Biochemist: The target is an Hsp20 family protein from an Acidobacteriota bacterium: MHAQPALEKKSATKPLFVEAEKIFDQMKEFSQSIAQRAYELFDTRGRELGHELEDWFRAEFELMRWVPIALKEADGKLVVRAEVPGFNASDIKISVEPNQLTISGQKVVKPEERKEEQDEKRFFSEFRANQFCRTLTLPATVDTTAKTEAALKDGVLELTLTKAPASEPVSVLVKTG

The starting minibinder is: NRFYKRESFPFSFMKVILRRLEKEGLASSEEVKKLRYEFKKLERAIESGEESDEELERRLYELYAAFLKYLQ

A model of the two together, with the target as the first chain:
Amino acid sequence: MHAQPALEKKSATKPLFVEAEKIFDQMKEFSQSIAQRAYELFDTRGRELGHELEDWFRAEFELMRWVPIALKEADGKLVVRAEVPGFNASDIKISVEPNQLTISGQKVVKPEERKEEQDEKRFFSEFRANQFCRTLTLPATVDTTAKTEAALKDGVLELTLTKAPASEPVSVLVKTG
Amino acid sequence: NRFYKRESFPFSFMKVILRRLEKEGLASSEEVKKLRYEFKKLERAIESGEESDEELERRLYELYAAFLKYLQ
């Protein structure tokens, strides 16, 4: 029997565009996860005081992923490419504001990673999610009422933002030429 | 050491907080103006490259801690 390939689940092929309030809510979640991990590091150290920033710093490094970004301007648009290997579209939130773009993402620890540590009771590693947040100040004001195109392919998120029309003084410039 | 780079999570976090405060109508408060000033001052220090990585890292996390209070 040459069956068709297994039916594809309909999946989100585009990241979720959200209002900035949802990004703020996610920052609360990230900060809570960082604080929890920092406390675990503090506890593991034997609760020795004086290392609070070090523990926070280490927790943040463990949980927050570096995301390289490239931005270019072309023909009335801003094109943003973000390297987010391992993230699915459903993991990613995007907030577009006139002068600011925020891209954030959060993954859940996979069951197979947990099984690889089955000989060890690794409570912390099983509940840590890969997280990222990049906030860019845009080099041009964008039109937030225009459609923003998003594509995620081979670990690269590409956004195409439409620039807002330039505002020019009506009475000050006379061009000769 | 990428922890003090302008593209690191603390900077993205602080930008999110500043934008939230602006939307809440708090951008003109003296406390928020000071936070924005210190944020911009740190950005310029990083761009100039005049301070050591260790000093910039310390300044970053001190400022970041001040921003964390706005999650409460």

Structural biologist: Every structure and binding outcome here is computed rather than measured.

Biochemist: Binder Ser8, in a loop, grazes target Trp66. Does Ser8 to Lys strengthen predicted binding?

Structural biologist: No, predicted binding gets much weaker. Lysine finds no steady partner, and binder Glu7 loses target Trp66 and Arg134, although binder Arg6 picks up Trp66. The swap may unsettle the loop.

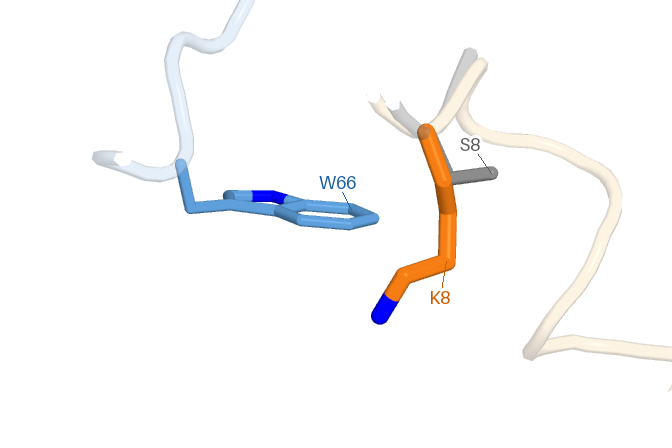
Ser8 to Lys beside target Trp66, with the old side chain gray, the new one orange and target residues blue. Throughout, dashed lines are the polar contacts of just the one model drawn; the text follows the consensus of the predictions, so the two can differ.

Biochemist: Ser12, in the binder's first helix, lies against target strand residues Cys133, Arg134 and Thr135, hydrogen-bonding to the backbone. Does the Ser12 to Gln mutant hold on as well?

Structural biologist: Yes, and even better in the model, so it becomes the baseline. Glutamine keeps only a hydrogen bond to the Thr135 backbone, but binder Phe13 gains target Phe24 and Lys28. The helix may seat more favorably.

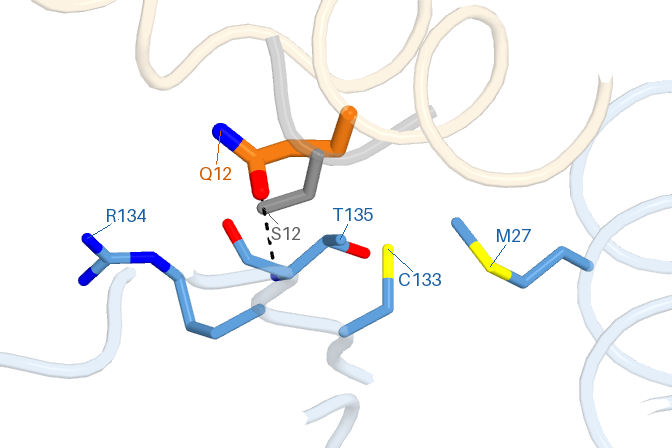
Ser12 to Gln with target Cys133, Arg134 and Thr135.

Biochemist: Binder Tyr4 has no steady contact, while Phe13 meets target Phe24, Met27, Lys28 and Ser31. What do Tyr4 to Phe and Phe13 to Trp do together?

Structural biologist: They sharply impair predicted binding. Phe4 stays unengaged, Trp13 misses Ser31, and binder Val16 loses Phe24. Tryptophan may be too bulky, but neither swap is isolated.

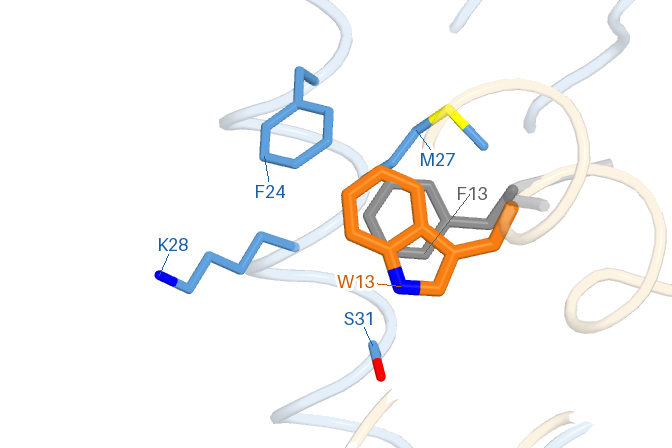
Phe13 to Trp with target Phe24, Met27, Lys28 and Ser31.

Biochemist: Binder Val16 touches target Phe24, Met27 and Thr135. Does Val16 to His, with Phe13 to Met, make the modeled binder stick better?

Structural biologist: No, predicted binding is worse. His16 adds target Thr102 and a hydrogen bond to Thr135, while Met13 loses Lys28 and Ser31. New polar contacts may not repay lost ring packing, though either swap could be responsible.

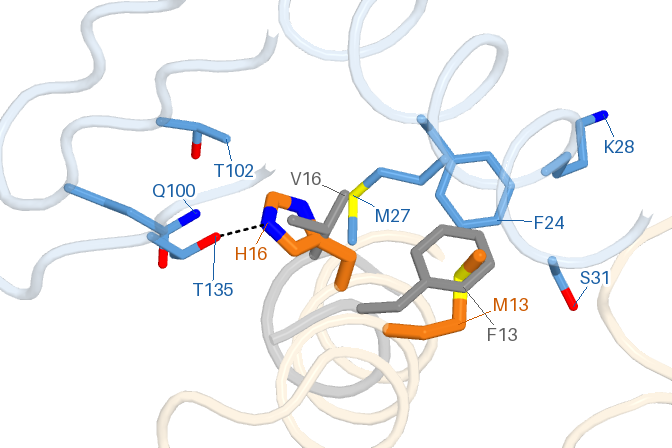
Val16 to His and Phe13 to Met with target Phe24, Met27, Thr102 and Thr135.

Biochemist: Binder Lys23 forms a salt bridge with target Glu97, and loop residue Ser29 has no steady partner. Do Lys23 to Arg and Ser29 to Asp enhance predicted affinity?

Structural biologist: Yes, it is enhanced, and both enter the baseline. Arg23 bridges target Glu21 and Glu97, and binder Arg20 also pairs with Glu21. Arginine's broad charged tip plausibly suits these acids. Asp29 makes no steady contact, but could still contribute.

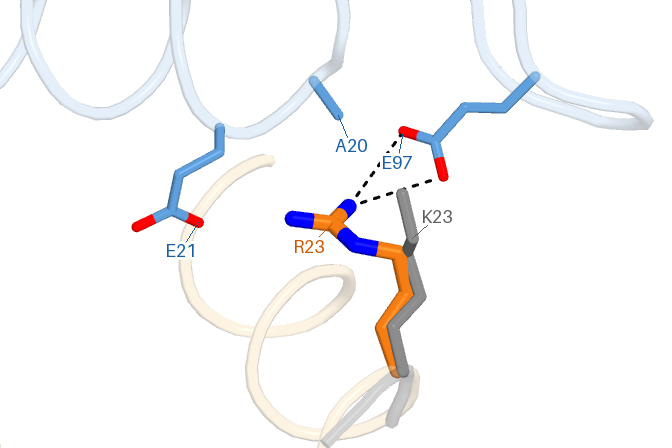
Lys23 to Arg with target Glu21 and Glu97.

Biochemist: Binder Ile17 only brushes target Phe24. Does Ile17 to Glu leave the target more firmly bound in the model?

Structural biologist: No, far less firmly. Glutamate finds no partner, binder Phe9 loses target Cys133, and binder Lys15 loses its hydrogen bond to Thr135. A charge beside this greasy surface probably disturbs the helix's fit.

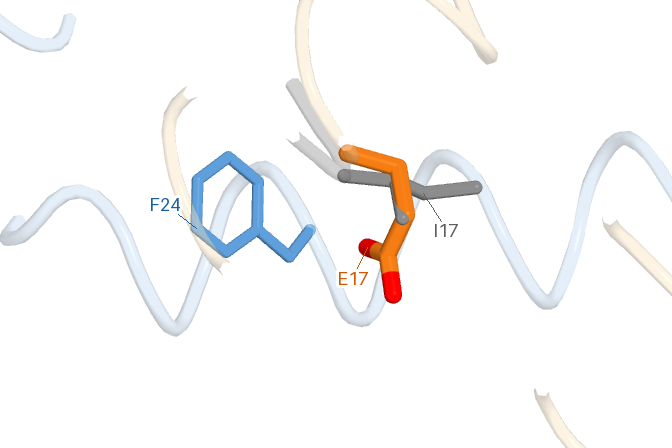
Ile17 to Glu beside target Phe24.

Biochemist: Binder Arg20 pairs with target Glu21 and leans on Phe24, while Arg58, in the third helix, skims target Leu53. Do Arg20 to Asp and Arg58 to Trp strengthen predicted binding?

Structural biologist: No, it gets much weaker, and the binder cannot be placed reliably. Asp20 might repel Glu21, but the tryptophan could also be to blame.

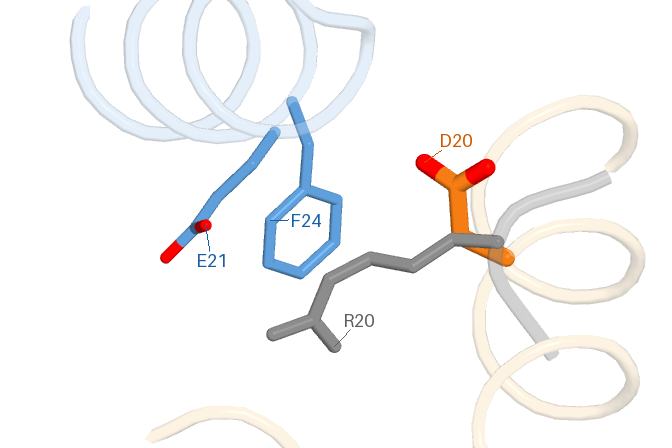
Arg20 to Asp with target Glu21 and Phe24.

Biochemist: Binder Leu71 rests against target Phe24. Does the Leu71 to Ala mutant hold on as well?

Structural biologist: Yes, about as well in the prediction, so the baseline stands. Alanine still reaches Phe24, and its backbone hydrogen-bonds to target Lys28. Leucine's bulk seems dispensable.

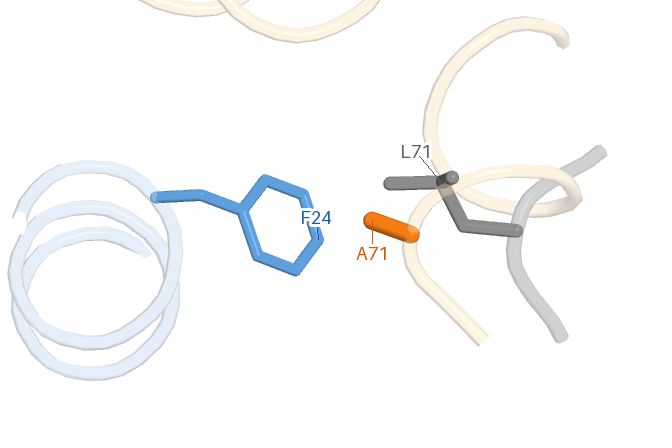
Leu71 to Ala beside target Phe24.

Biochemist: Binder Leu60 contacts target Phe57. What does Leu60 to Val do?

Structural biologist: It leaves predicted binding essentially unchanged, and Leu60 stays. The shorter valine hardly reaches Phe57, suggesting this contact matters little.

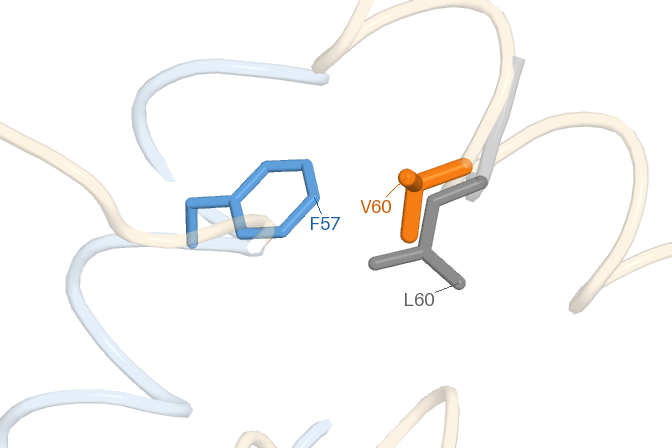
Leu60 to Val beside target Phe57.

Biochemist: Binder Phe9 nestles among target Met27, Phe30, Ser31, Ile34, Glu60, Met64 and Cys133. Does Phe9 to Leu improve modeled binding?

Structural biologist: No, predicted binding is far worse, with no trustworthy arrangement of the complex. Leucine probably cannot fill this largely hydrophobic pocket as the ring does.

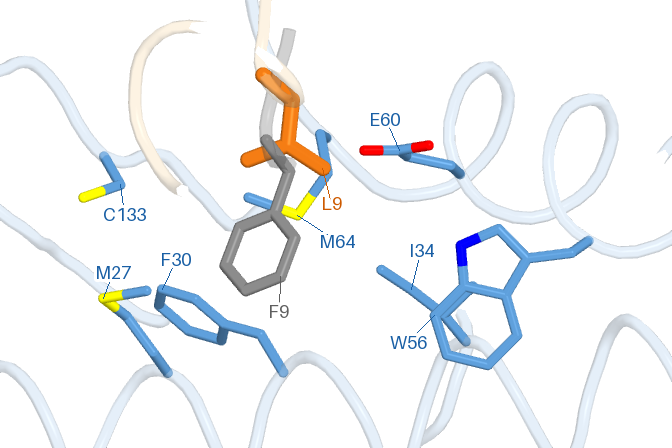
Phe9 to Leu with target Met27, Phe30, Ile34, Met64 and Cys133.

Biochemist: Binder Arg19 touches target Gln100 and forms a salt bridge with Glu97. Does Arg19 to Ser, with Phe13 to Leu on the target's Phe24 patch, enhance predicted affinity?

Structural biologist: No, it is diminished. Leu13 retains only target Met27, and Ser19 offers just a hydrogen bond to Glu97. Lost packing, lost charge or both could explain it.

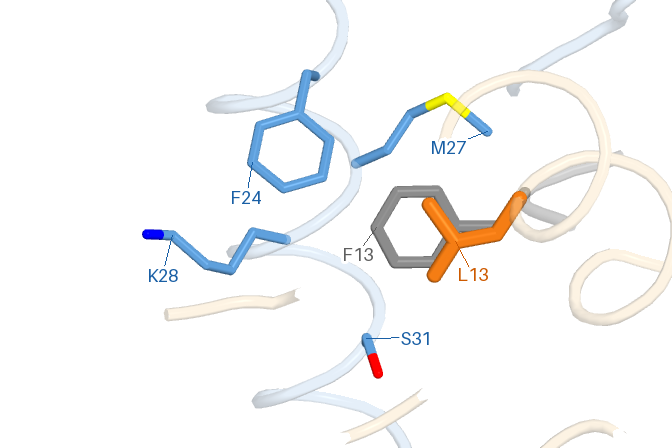
Phe13 to Leu with target Phe24, Met27, Lys28 and Ser31.

Biochemist: Does Arg19 to Ile alone, at that Glu97 salt bridge, leave the target more firmly bound in the model?

Structural biologist: No, less firmly. Isoleucine keeps target Gln100 but loses Glu97, which suggests the positive charge matters.

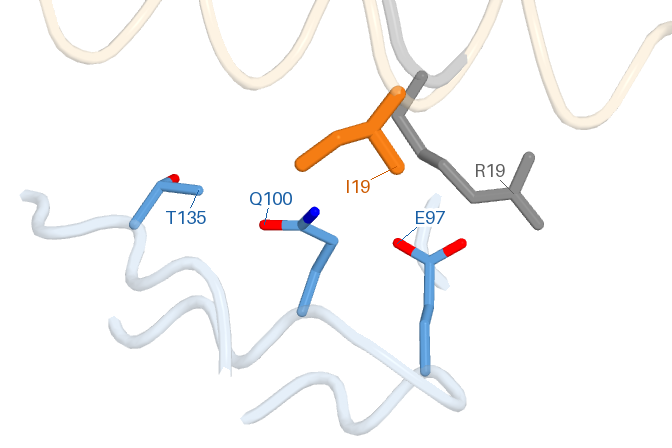
Arg19 to Ile with target Glu97 and Gln100.

Biochemist: Binder Glu57, in the third helix, lightly touches target Leu53 and Phe57. Does Glu57 to Lys strengthen predicted binding?

Structural biologist: Yes, it does, and this becomes the baseline. Lysine lies against both, while binder Asn1, Phe3 and Tyr4 gain target Phe61, Phe57 and Trp66, respectively. Its longer hydrocarbon stem probably suits this nonpolar surface; no new salt bridge appears.

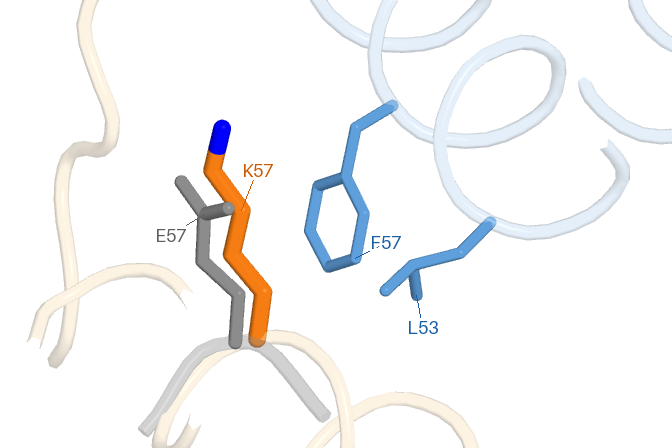
Glu57 to Lys with target Leu53 and Phe57.

Biochemist: Back at binder Ile17, on the fringe of target Phe24, does the Ile17 to Val mutant hold on as well?

Structural biologist: Yes, about equally in the model, and Ile17 stays. Valine contacts Phe24. Given the glutamate result, staying nonpolar may matter more than exact size.

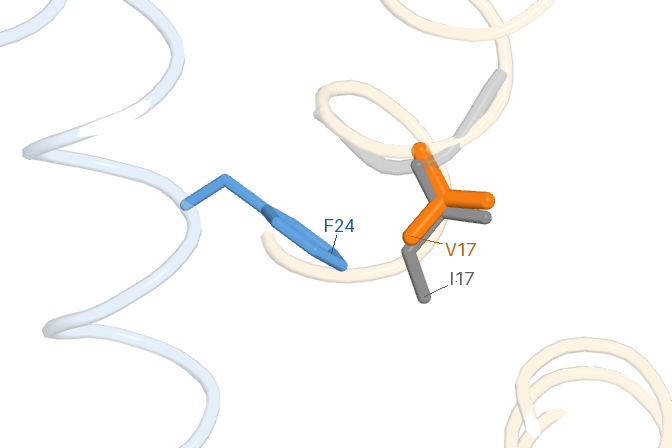
Ile17 to Val beside target Phe24.

Biochemist: Binder Arg2 grazes target Phe61, and binder Tyr61 sits against target Leu53 and Trp56. What do Arg2 to Ser and Tyr61 to Val do?

Structural biologist: They impair predicted binding. Ser2 has no steady contact, and Val61 trades Trp56 for Phe57. Binder Asn1 and Tyr4 lose their partners too, so the N-terminal loop may loosen, though the two effects cannot be separated.

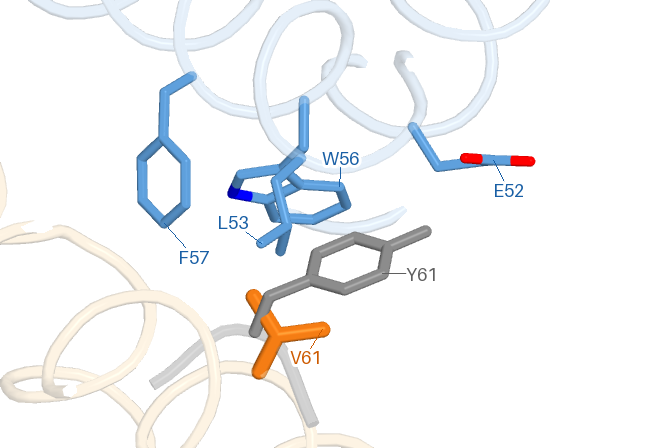
Tyr61 to Val with target Leu53, Trp56 and Phe57.

Biochemist: Binder Phe13 still covers target Phe24, Met27, Lys28 and Ser31. Does Phe13 to Tyr make the modeled binder stick better?

Structural biologist: No, predicted binding is worse. Tyrosine keeps those neighbors, but binder Arg19 loses packing with target Glu97 and Gln100, and binder Arg20 loses its Glu21 salt bridge. The hydroxyl may nudge the helix. With the earlier mutants, this suggests phenylalanine fits particularly closely.

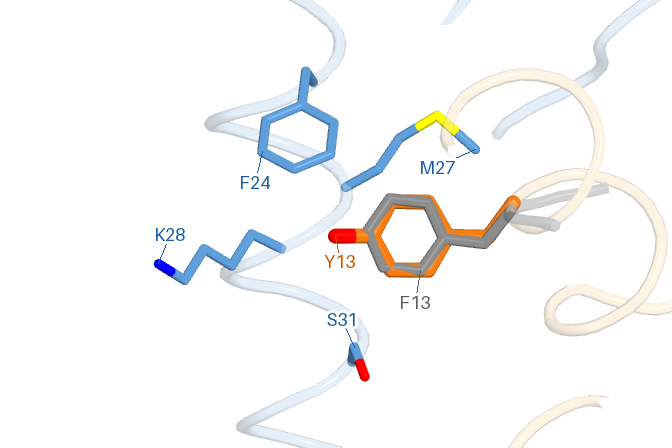
Phe13 to Tyr with target Phe24, Met27, Lys28 and Ser31.

Biochemist: In the pocket around target Phe30, does binder Phe9 to Met enhance predicted affinity?

Structural biologist: No, it is greatly diminished. Methionine keeps target Glu60, Met64 and Cys133 but loses Met27, Phe30, Ser31 and Ile34. As with leucine, hydrophobicity without the ring seems insufficient.

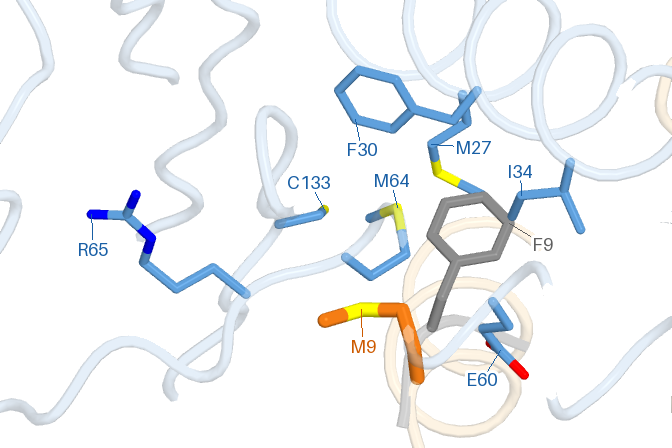
Phe9 to Met with target Met27, Phe30, Ile34 and Met64.

Biochemist: Does binder Tyr61 to Lys, against target Leu53 and Trp56, leave the target more firmly bound in the model?

Structural biologist: No, about as firmly, so Tyr61 stays. Lysine keeps both contacts and adds target Phe57. Its long stem apparently substitutes for the ring.

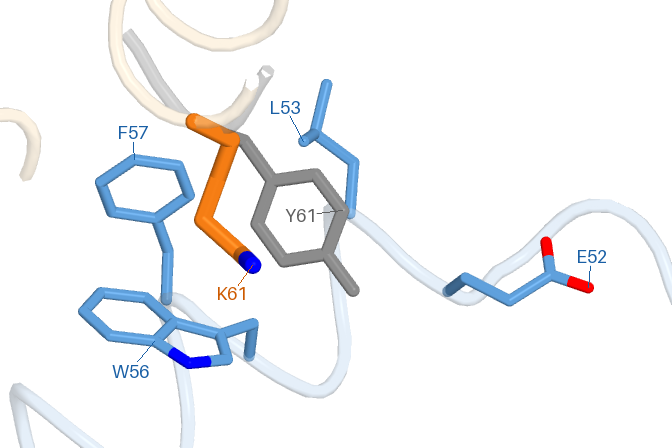
Tyr61 to Lys with target Leu53, Trp56 and Phe57.

Biochemist: Which design comes out best?

Structural biologist: The one carrying Ser12 to Gln, Lys23 to Arg, Ser29 to Asp and Glu57 to Lys. It is predicted to bind far better than the start, with a confidently modeled interface: NRFYKRESFPFQFMKVILRRLEREGLASDEEVKKLRYEFKKLERAIESGEESDEELKRRLYELYAAFLKYLQ

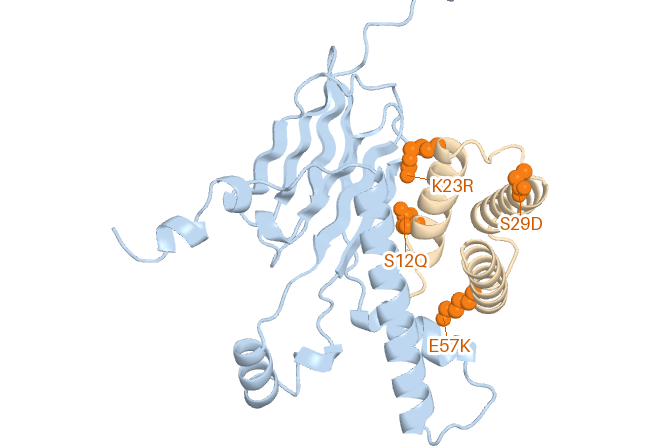
The final complex, with the target pale blue, the binder pale orange and side chains that differ from the start as orange spheres.

Biochemist: What does this target want from a binder?

Structural biologist: The predictions favor two phenylalanines on the binder's first helix: Phe9 in the pocket lined by target Met27, Phe30, Ile34 and Met64, and Phe13 against target Phe24 and Met27. They also favor binder Gln12 bonding to the target's Thr135 backbone, and arginines at binder positions 19, 20 and 23 facing target Glu21 and Glu97, though only Arg19 is tested alone. On the third helix, binder Lys57 suits target Leu53 and Phe57, while positions 60, 61 and 71 tolerate the single swaps tried.

They argue against replacing either phenylalanine, removing the charge at binder position 19, putting lysine at 8, or placing an acid at 17 and possibly 20.